User: A tyrosine on a loop of this Flavobacterium PARP catalytic domain-containing protein meets both contact helices of a 91-residue minibinder. What happens when the binder is mutated?

Target: MIKRYHGTSTNSANSIVGPPANINLTLGGGELGVGFYVGQSVSLCAGRAKSKYGTNTCLIEFKISPSNYYSLRILRIHNRDYVRRLWIRLNRTSNRNTYLFNYDIVRAPYAVIYYSLQEKFESLNAKNILETSRIRII

Starting binder: MLTREELDELFDKEMQLLYEEVEYYIEFKKNNPSVSEERVQKFIKSMIKSLKKHMKSFKELYKKHGVDFPEKELFKITLKTLNKLFAKLFE

Predicted complex (target, then binder):
Amino acid sequence: MIKRYHGTSTNSANSIVGPPANINLTLGGGELGVGFYVGQSVSLCAGRAKSKYGTNTCLIEFKISPSNYYSLRILRIHNRDYVRRLWIRLNRTSNRNTYLFNYDIVRAPYAVIYYSLQEKFESLNAKNILETSRIRII
Amino acid sequence: MLTREELDELFDKEMQLLYEEVEYYIEFKKNNPSVSEERVQKFIKSMIKSLKKHMKSFKELYKKHGVDFPEKELFKITLKTLNKLFAKLFE
């Protein structure tokens, strides 16, 4: 099983896990544009959630089957400077909430943190795979 | 709630991510020998800062699940491992 984490408010976490599970692809944007963001690092996801929402946060664990995960079109970005320049451009042009790569998943470094990878799930296929995974709050 | 075994697995996987980042930087430096010592030292400082943040996050996670977190012991062991990896940046 492939494990991914999402840190968010307690209210948002309850909405995501359901039942039924519900991933909203359009609620916000990040360094890679609009989509639903997960990470490999528990502590980074927890820290970002506390920074954004304060005290009433939790972590969601998604356990995704490898066959489902690798059935998706994954764009792999290895260059942190590219991510940093993209993030600056999206902020300057106000496109953080609209930008899409037109893949299922975009996997990339974080712009300013030197370890771990983030993944943006940006398509309906990607949303469906997350919603059918094993989901729990940790 | 999560068991000690599940929490320890999460911690070990998190430390593995940190070690992999240092291993990636070692390879990066081999392929870019002009990287300054100042840049290498800045990287080392950022990884130690990241370790401290991980320790704080896992202390809170273990506490949430009622499991004791031997912070000082784990920090020493992890830092010893990181220092062995950091030494490779100066070979």

Expert: Every structure and binding effect here is computed rather than measured. Each mutant is built on and compared with the incumbent, the best design so far. Mutated residues are the binder's; the residues they touch are the target's.

User: On helix 1, Glu6 forms a salt bridge with Arg136, and Leu17 rests against Gln40 and Ser41. How does E6T with L17F fare?

Expert: It is predicted to fare worse, with no reliable pose. Threonine gives up the charge pairing, and phenylalanine may be too bulky.

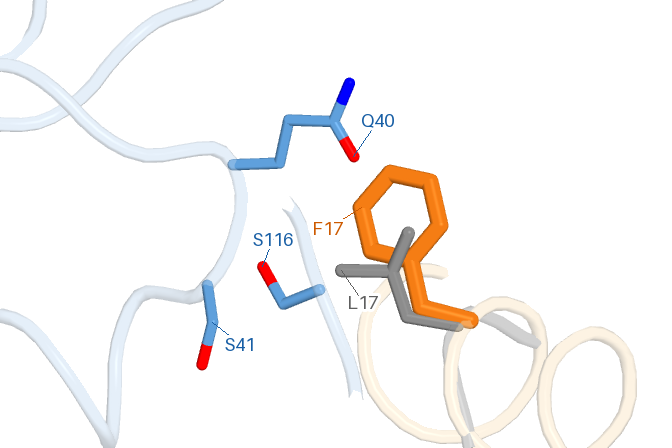
L17F overlaid on the earlier pose near Gln40 and Ser41, with the old side chain gray, the new orange and target residues blue. Dashes in these pictures mark polar contacts in a single prediction; the text follows the consensus of the predictions, so the two can differ.

User: Lys64, on helix 2, hydrogen-bonds to Ile138's backbone. Does K64S with L17I help or hurt?

Expert: It hurts predicted binding, leaving placement uncertain. Serine probably cannot reach that backbone, and isoleucine branches differently from leucine.

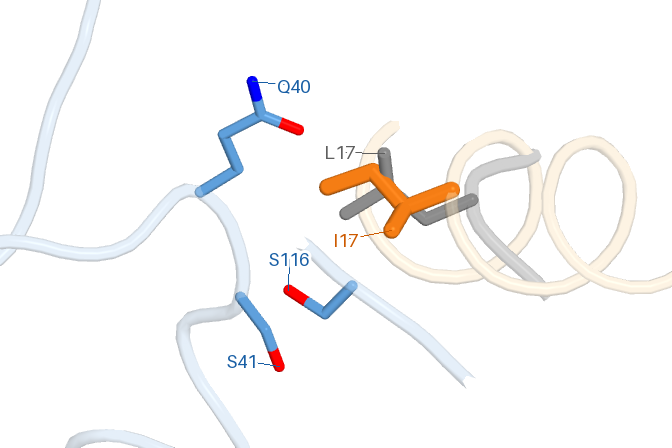
L17I beside Gln40, Ser41 and Ser116.

User: Leu2, in a loop, touches Ile138. True or false: L2F with L17M binds less well in the model.

Expert: True, and no clear pose emerges. Both stay hydrophobic, so shape may matter.

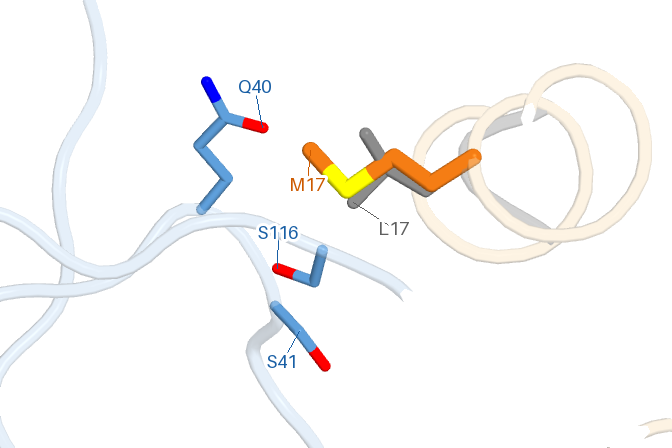
L17M overlaid near Gln40, Ser41 and Ser116.

User: Ser57, on helix 2, lies against Ser43. How does S57N with L2K compare?

Expert: Far worse in the prediction, without a settled pose. Lysine may suit Ile138 poorly, or asparagine may crowd Ser43.

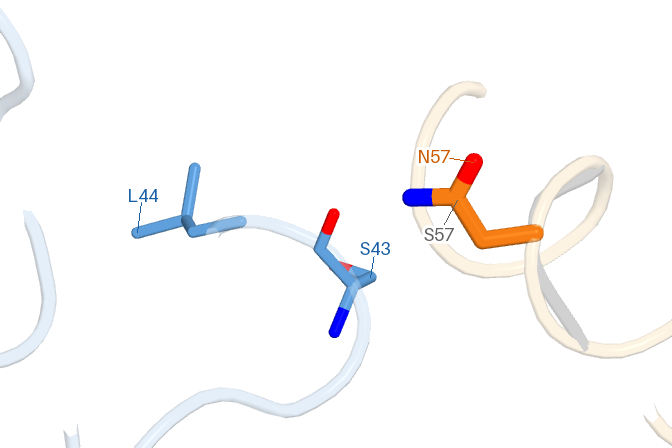
S57N overlaid near Ser43 and Leu44.

User: On helix 1, Glu14 hydrogen-bonds to Ser41, Ser43 and Val42's backbone. Glu21 pairs with Arg80 and touches Tyr114 and Tyr115. Does E14S with E21K help or hurt?

Expert: It is predicted to hurt, and docking becomes uncertain. Serine is probably too short to replace glutamate's hydrogen bonds.

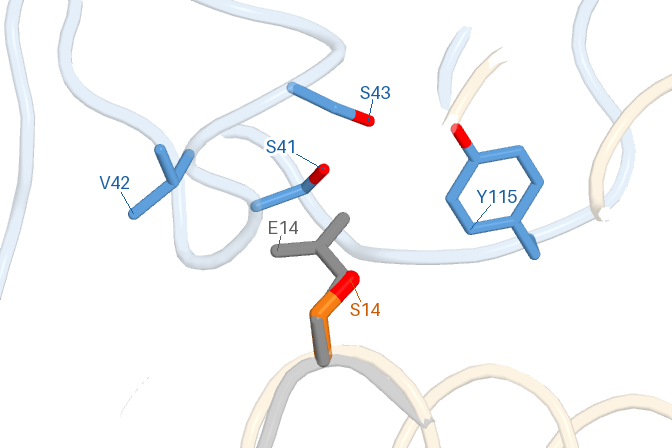
E14S overlaid near Ser41, Val42, Ser43 and Tyr115.

User: Lys13, on helix 1, sits near the like-charged Lys3. True or false: K13L with E14I weakens predicted binding.

Expert: True, greatly, with no dependable pose. Any relief from repulsion is probably outweighed by losing Glu14's hydrogen bonds.

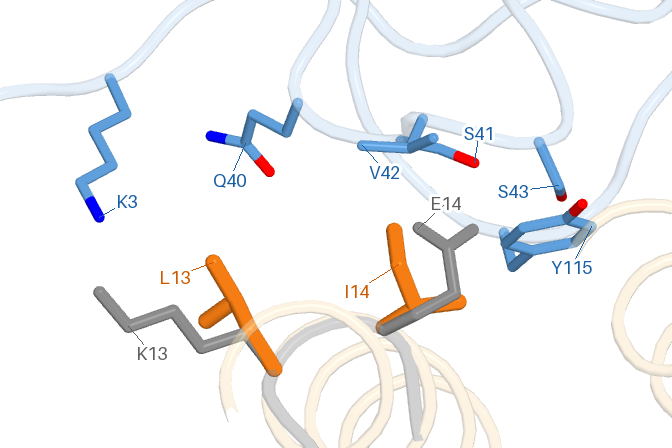
E14I and K13L overlaid near Lys3, Ser41 and Ser43.

User: How does L2D with E21Q fare, changing the partners of Ile138 and Arg80?

Expert: Far worse by prediction, with no convincing placement. Aspartate is a poor hydrophobic partner, though glutamine's share is unknown.

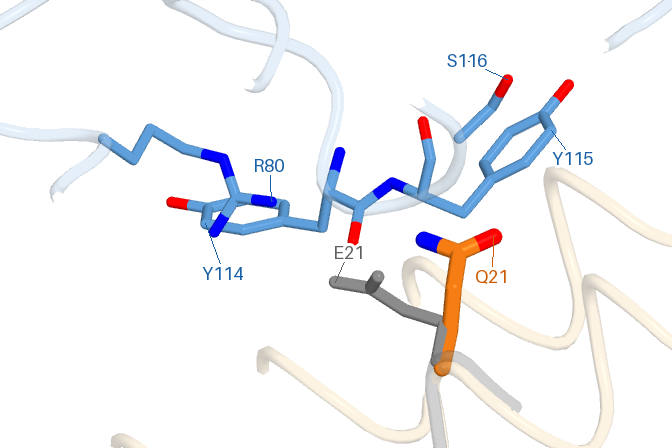
E21Q overlaid near Arg80, Tyr114 and Tyr115.

User: Met47, on helix 2, leans on Tyr114. Does M47F with E21R help or hurt?

Expert: Neither; predicted binding is about equal, so the incumbent stays. Arg21 still lies against both tyrosines, Phe47 makes no lasting contact, and the binder's Glu14 gains packing on Val42. The Arg80 salt bridge seems dispensable.

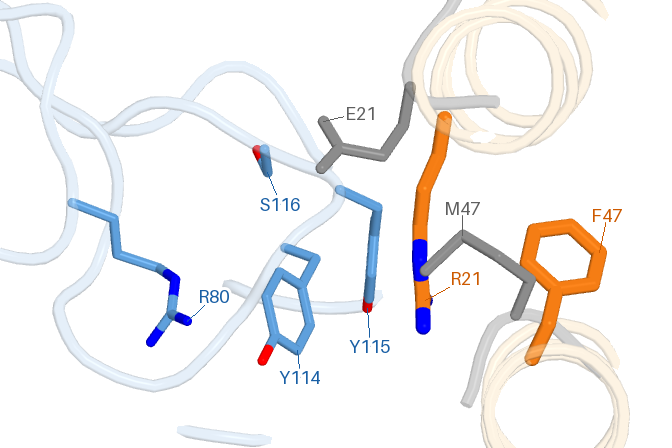
E21R and M47F with Arg80, Tyr114 and Tyr115.

User: True or false: E14N with K64Y, changing hydrogen-bond partners of the serines and Ile138, lowers predicted affinity.

Expert: True, sharply, and the pose is unresolved. Asparagine is shorter and uncharged, while tyrosine may miss Ile138's backbone.

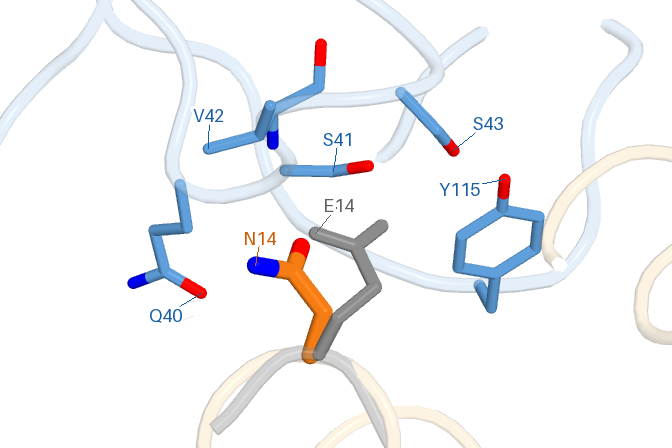
E14N overlaid near Ser41, Val42 and Ser43.

User: Leu10, on helix 1, packs against Tyr5. How does L10Q with L17R compare?

Expert: Far worse in the model, with no trustworthy pose. Replacing both leucines with polar residues probably sacrifices hydrophobic packing.

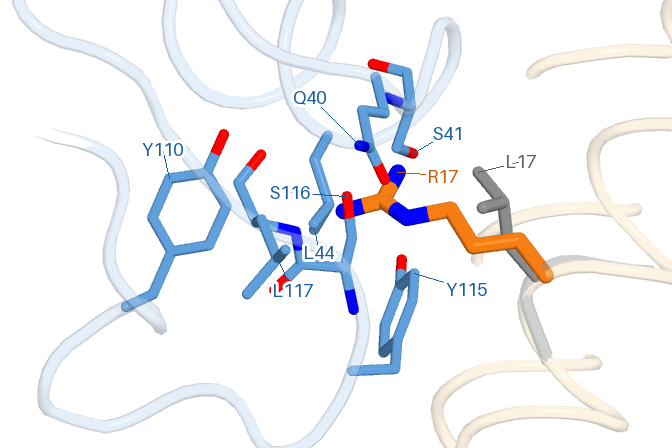
L17R overlaid near Gln40, Ser41 and Tyr115.

User: On helix 2, His54 hydrogen-bonds to Ser43 and touches Tyr115, while Glu60 pairs with the target's Lys50. Does H54S with E60D help or hurt?

Expert: It helps predicted binding greatly, and this mutant becomes the incumbent. Ser54 keeps the hydrogen bond and Asp60 the salt bridge. The binder's Glu14 now also packs against Ser43 and hydrogen-bonds to its backbone and to Tyr115. Removing histidine's ring may make room, though neither mutation is tested alone.

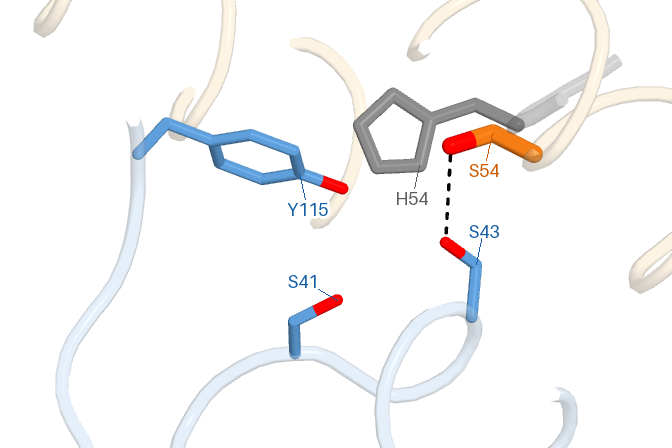
H54S beside Ser41, Ser43 and Tyr115.

User: Leu18, on helix 1, touches Tyr115, and Lys13 remains near Lys3. True or false: K13I with L18F weakens modelled binding.

Expert: True, severely. The binder docks differently, with Ile13 against Trp87, Ile88 and Asn91, and Phe18 lacking a stable partner. The added hydrophobic surface may favor another patch.

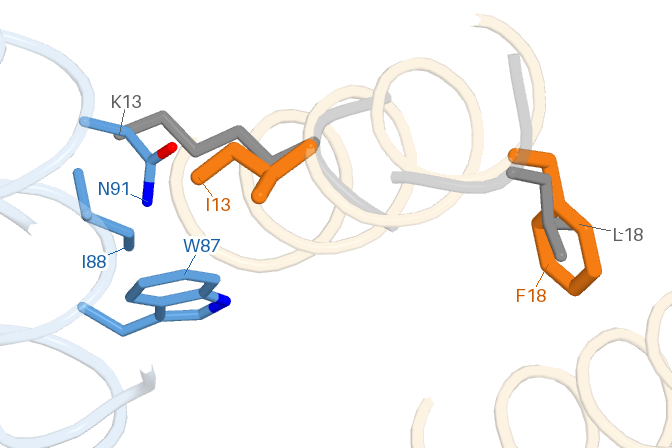
K13I and L18F with Trp87, Ile88 and Asn91, the old binder overlaid on the new pose.

User: Glu14 and Leu17 both now touch Ser41 and Tyr115. How does E14L with L17E fare?

Expert: Far worse by prediction, in a different pose. Leu14 meets Val112, and Glu17 touches Ile113 near the like-charged Glu31. The original site apparently needs the carboxylate and hydrophobic group where they were.

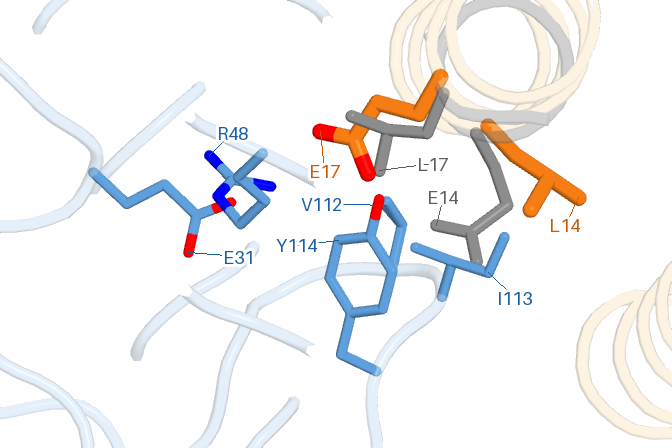
E14L and L17E with Glu31, Val112 and Ile113, the old binder overlaid on the new pose.

User: Leu10 still contacts Tyr5, and Glu21 both Tyr114 and Tyr115. Does L10A with E21T help or hurt?

Expert: It hurts predicted binding badly. Ala10 loses Tyr5, and Thr21 keeps only Tyr115. The binder's Glu14 also stops packing on Ser43, and its Leu17 on Tyr115. Both replacements seem too short.

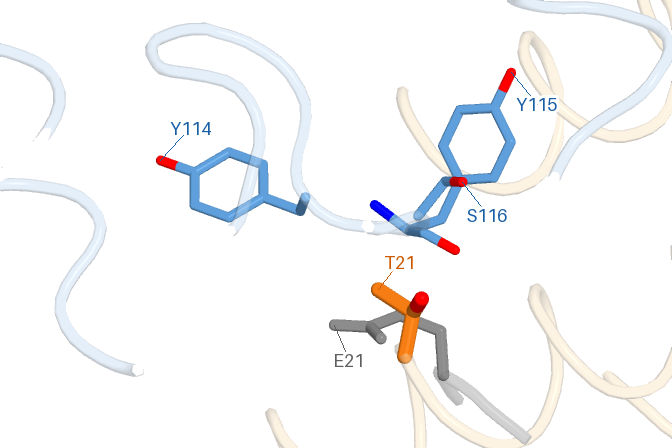
E21T beside Tyr114, Tyr115 and Ser116.

User: True or false: L10I with E14Q, facing Tyr5 and the serines, reduces predicted affinity.

Expert: True, by a wide margin, with no firm pose. Glutamine keeps glutamate's length, so charge may matter, or isoleucine may fit poorly.

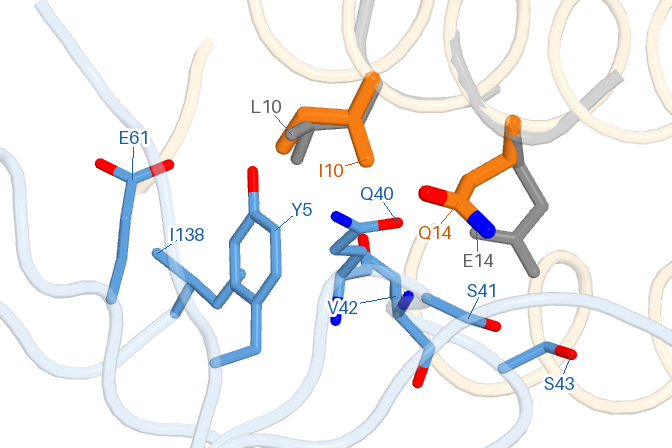
E14Q and L10I overlaid near Tyr5, Ser41 and Ser43.

User: On helix 2, Lys42 grazes Tyr114, and Phe58 packs against the target's Val42. How does K42I with F58D compare?

Expert: It is predicted to fare far worse, without a credible pose. Putting a charge against valine is the likelier cause.

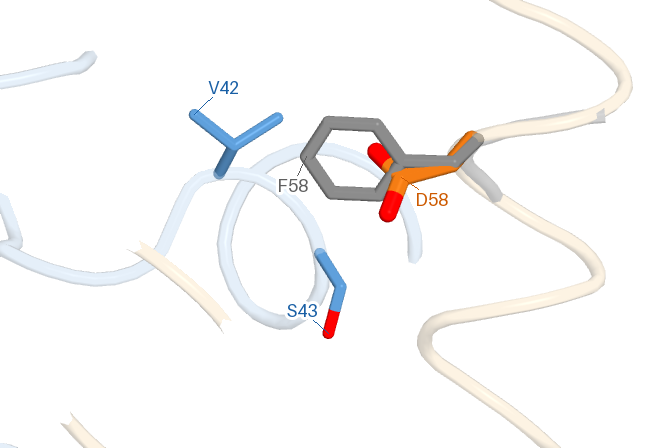
F58D overlaid near Val42 and Ser43.

User: Does L10V with E14N, again opposite Tyr5 and the serines, help or hurt?

Expert: It hurts greatly in the prediction, leaving placement unclear. Both shorter side chains may fail to reach their partners.

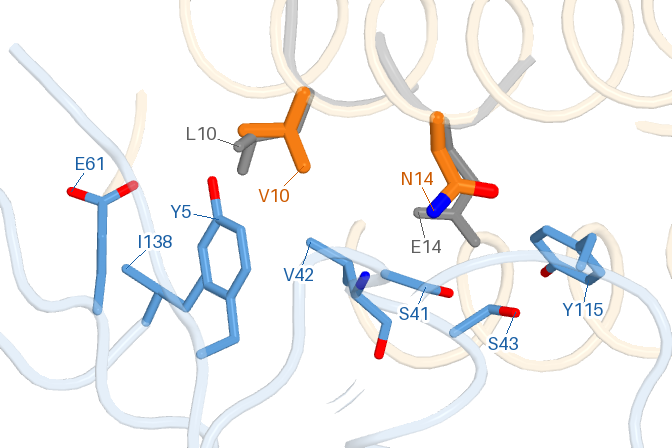
E14N and L10V overlaid near Tyr5, Ser41 and Ser43.

User: On helix 2, Ser50 touches Tyr115, and Ser57 touches Ser43. True or false: S50I with S57V weakens predicted binding.

Expert: False; it is predicted to bind better and becomes the incumbent. Ile50 stays against Tyr115, while Val57 reaches Ala46 as well as Ser43. The binder's Glu14 gains a backbone hydrogen bond to Tyr115, though its Ser46 loses Tyr114. Together, the hydrophobic replacements probably fill the interface better.

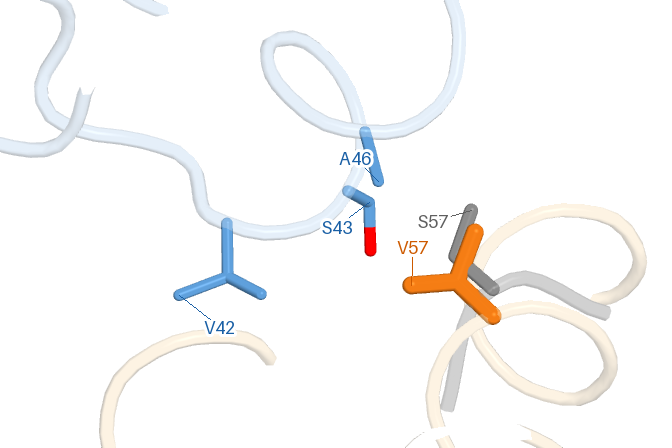
S57V beside Val42, Ser43 and Ala46.

User: Which design is best overall?

Expert: That one, carrying S50I, H54S, S57V and E60D. It has a confidently modelled interface and is predicted to bind far better than the start.

Final binder: MLTREELDELFDKEMQLLYEEVEYYIEFKKNNPSVSEERVQKFIKSMIKILKKSMKVFKDLYKKHGVDFPEKELFKITLKTLNKLFAKLFE

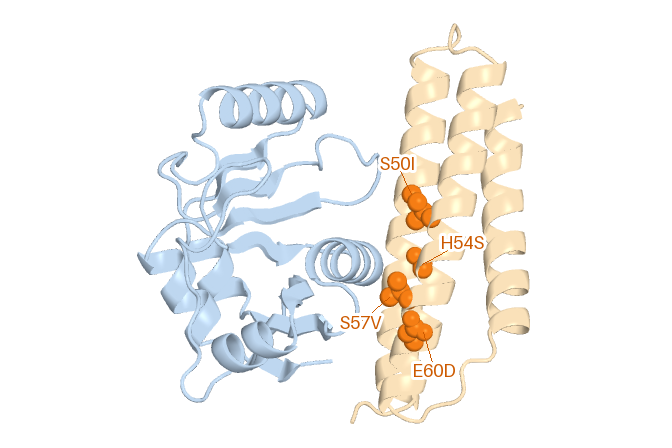
The final complex, with the target pale blue, the binder pale orange and changed side chains as orange spheres.

User: What does this target want from a binder?

Expert: The predictions favor glutamate at binder position 14, hydrogen-bonding to the target's Ser41, Val42, Ser43 and Tyr115, with a small serine at 54 also bonding to Ser43. Around that polar center they favor hydrophobic packing: leucine at 10 against Tyr5, leucines at 17 and 18 and isoleucine at 50 against Tyr115, valine at 57 against Ala46, and phenylalanine at 58 against Val42. Position 21 seems to need length more than a particular charge. At the edges, the binder's Leu2, Lys64 and His65 meet Ile138, while its Glu6 and Glu9 pair with Arg136 and Lys3.

The predictions argue against replacing the binder's Glu14, Leu10 or Leu17, even conservatively, and against charges at hydrophobic contacts. Since all mutations come in pairs, each single-position preference remains an inference.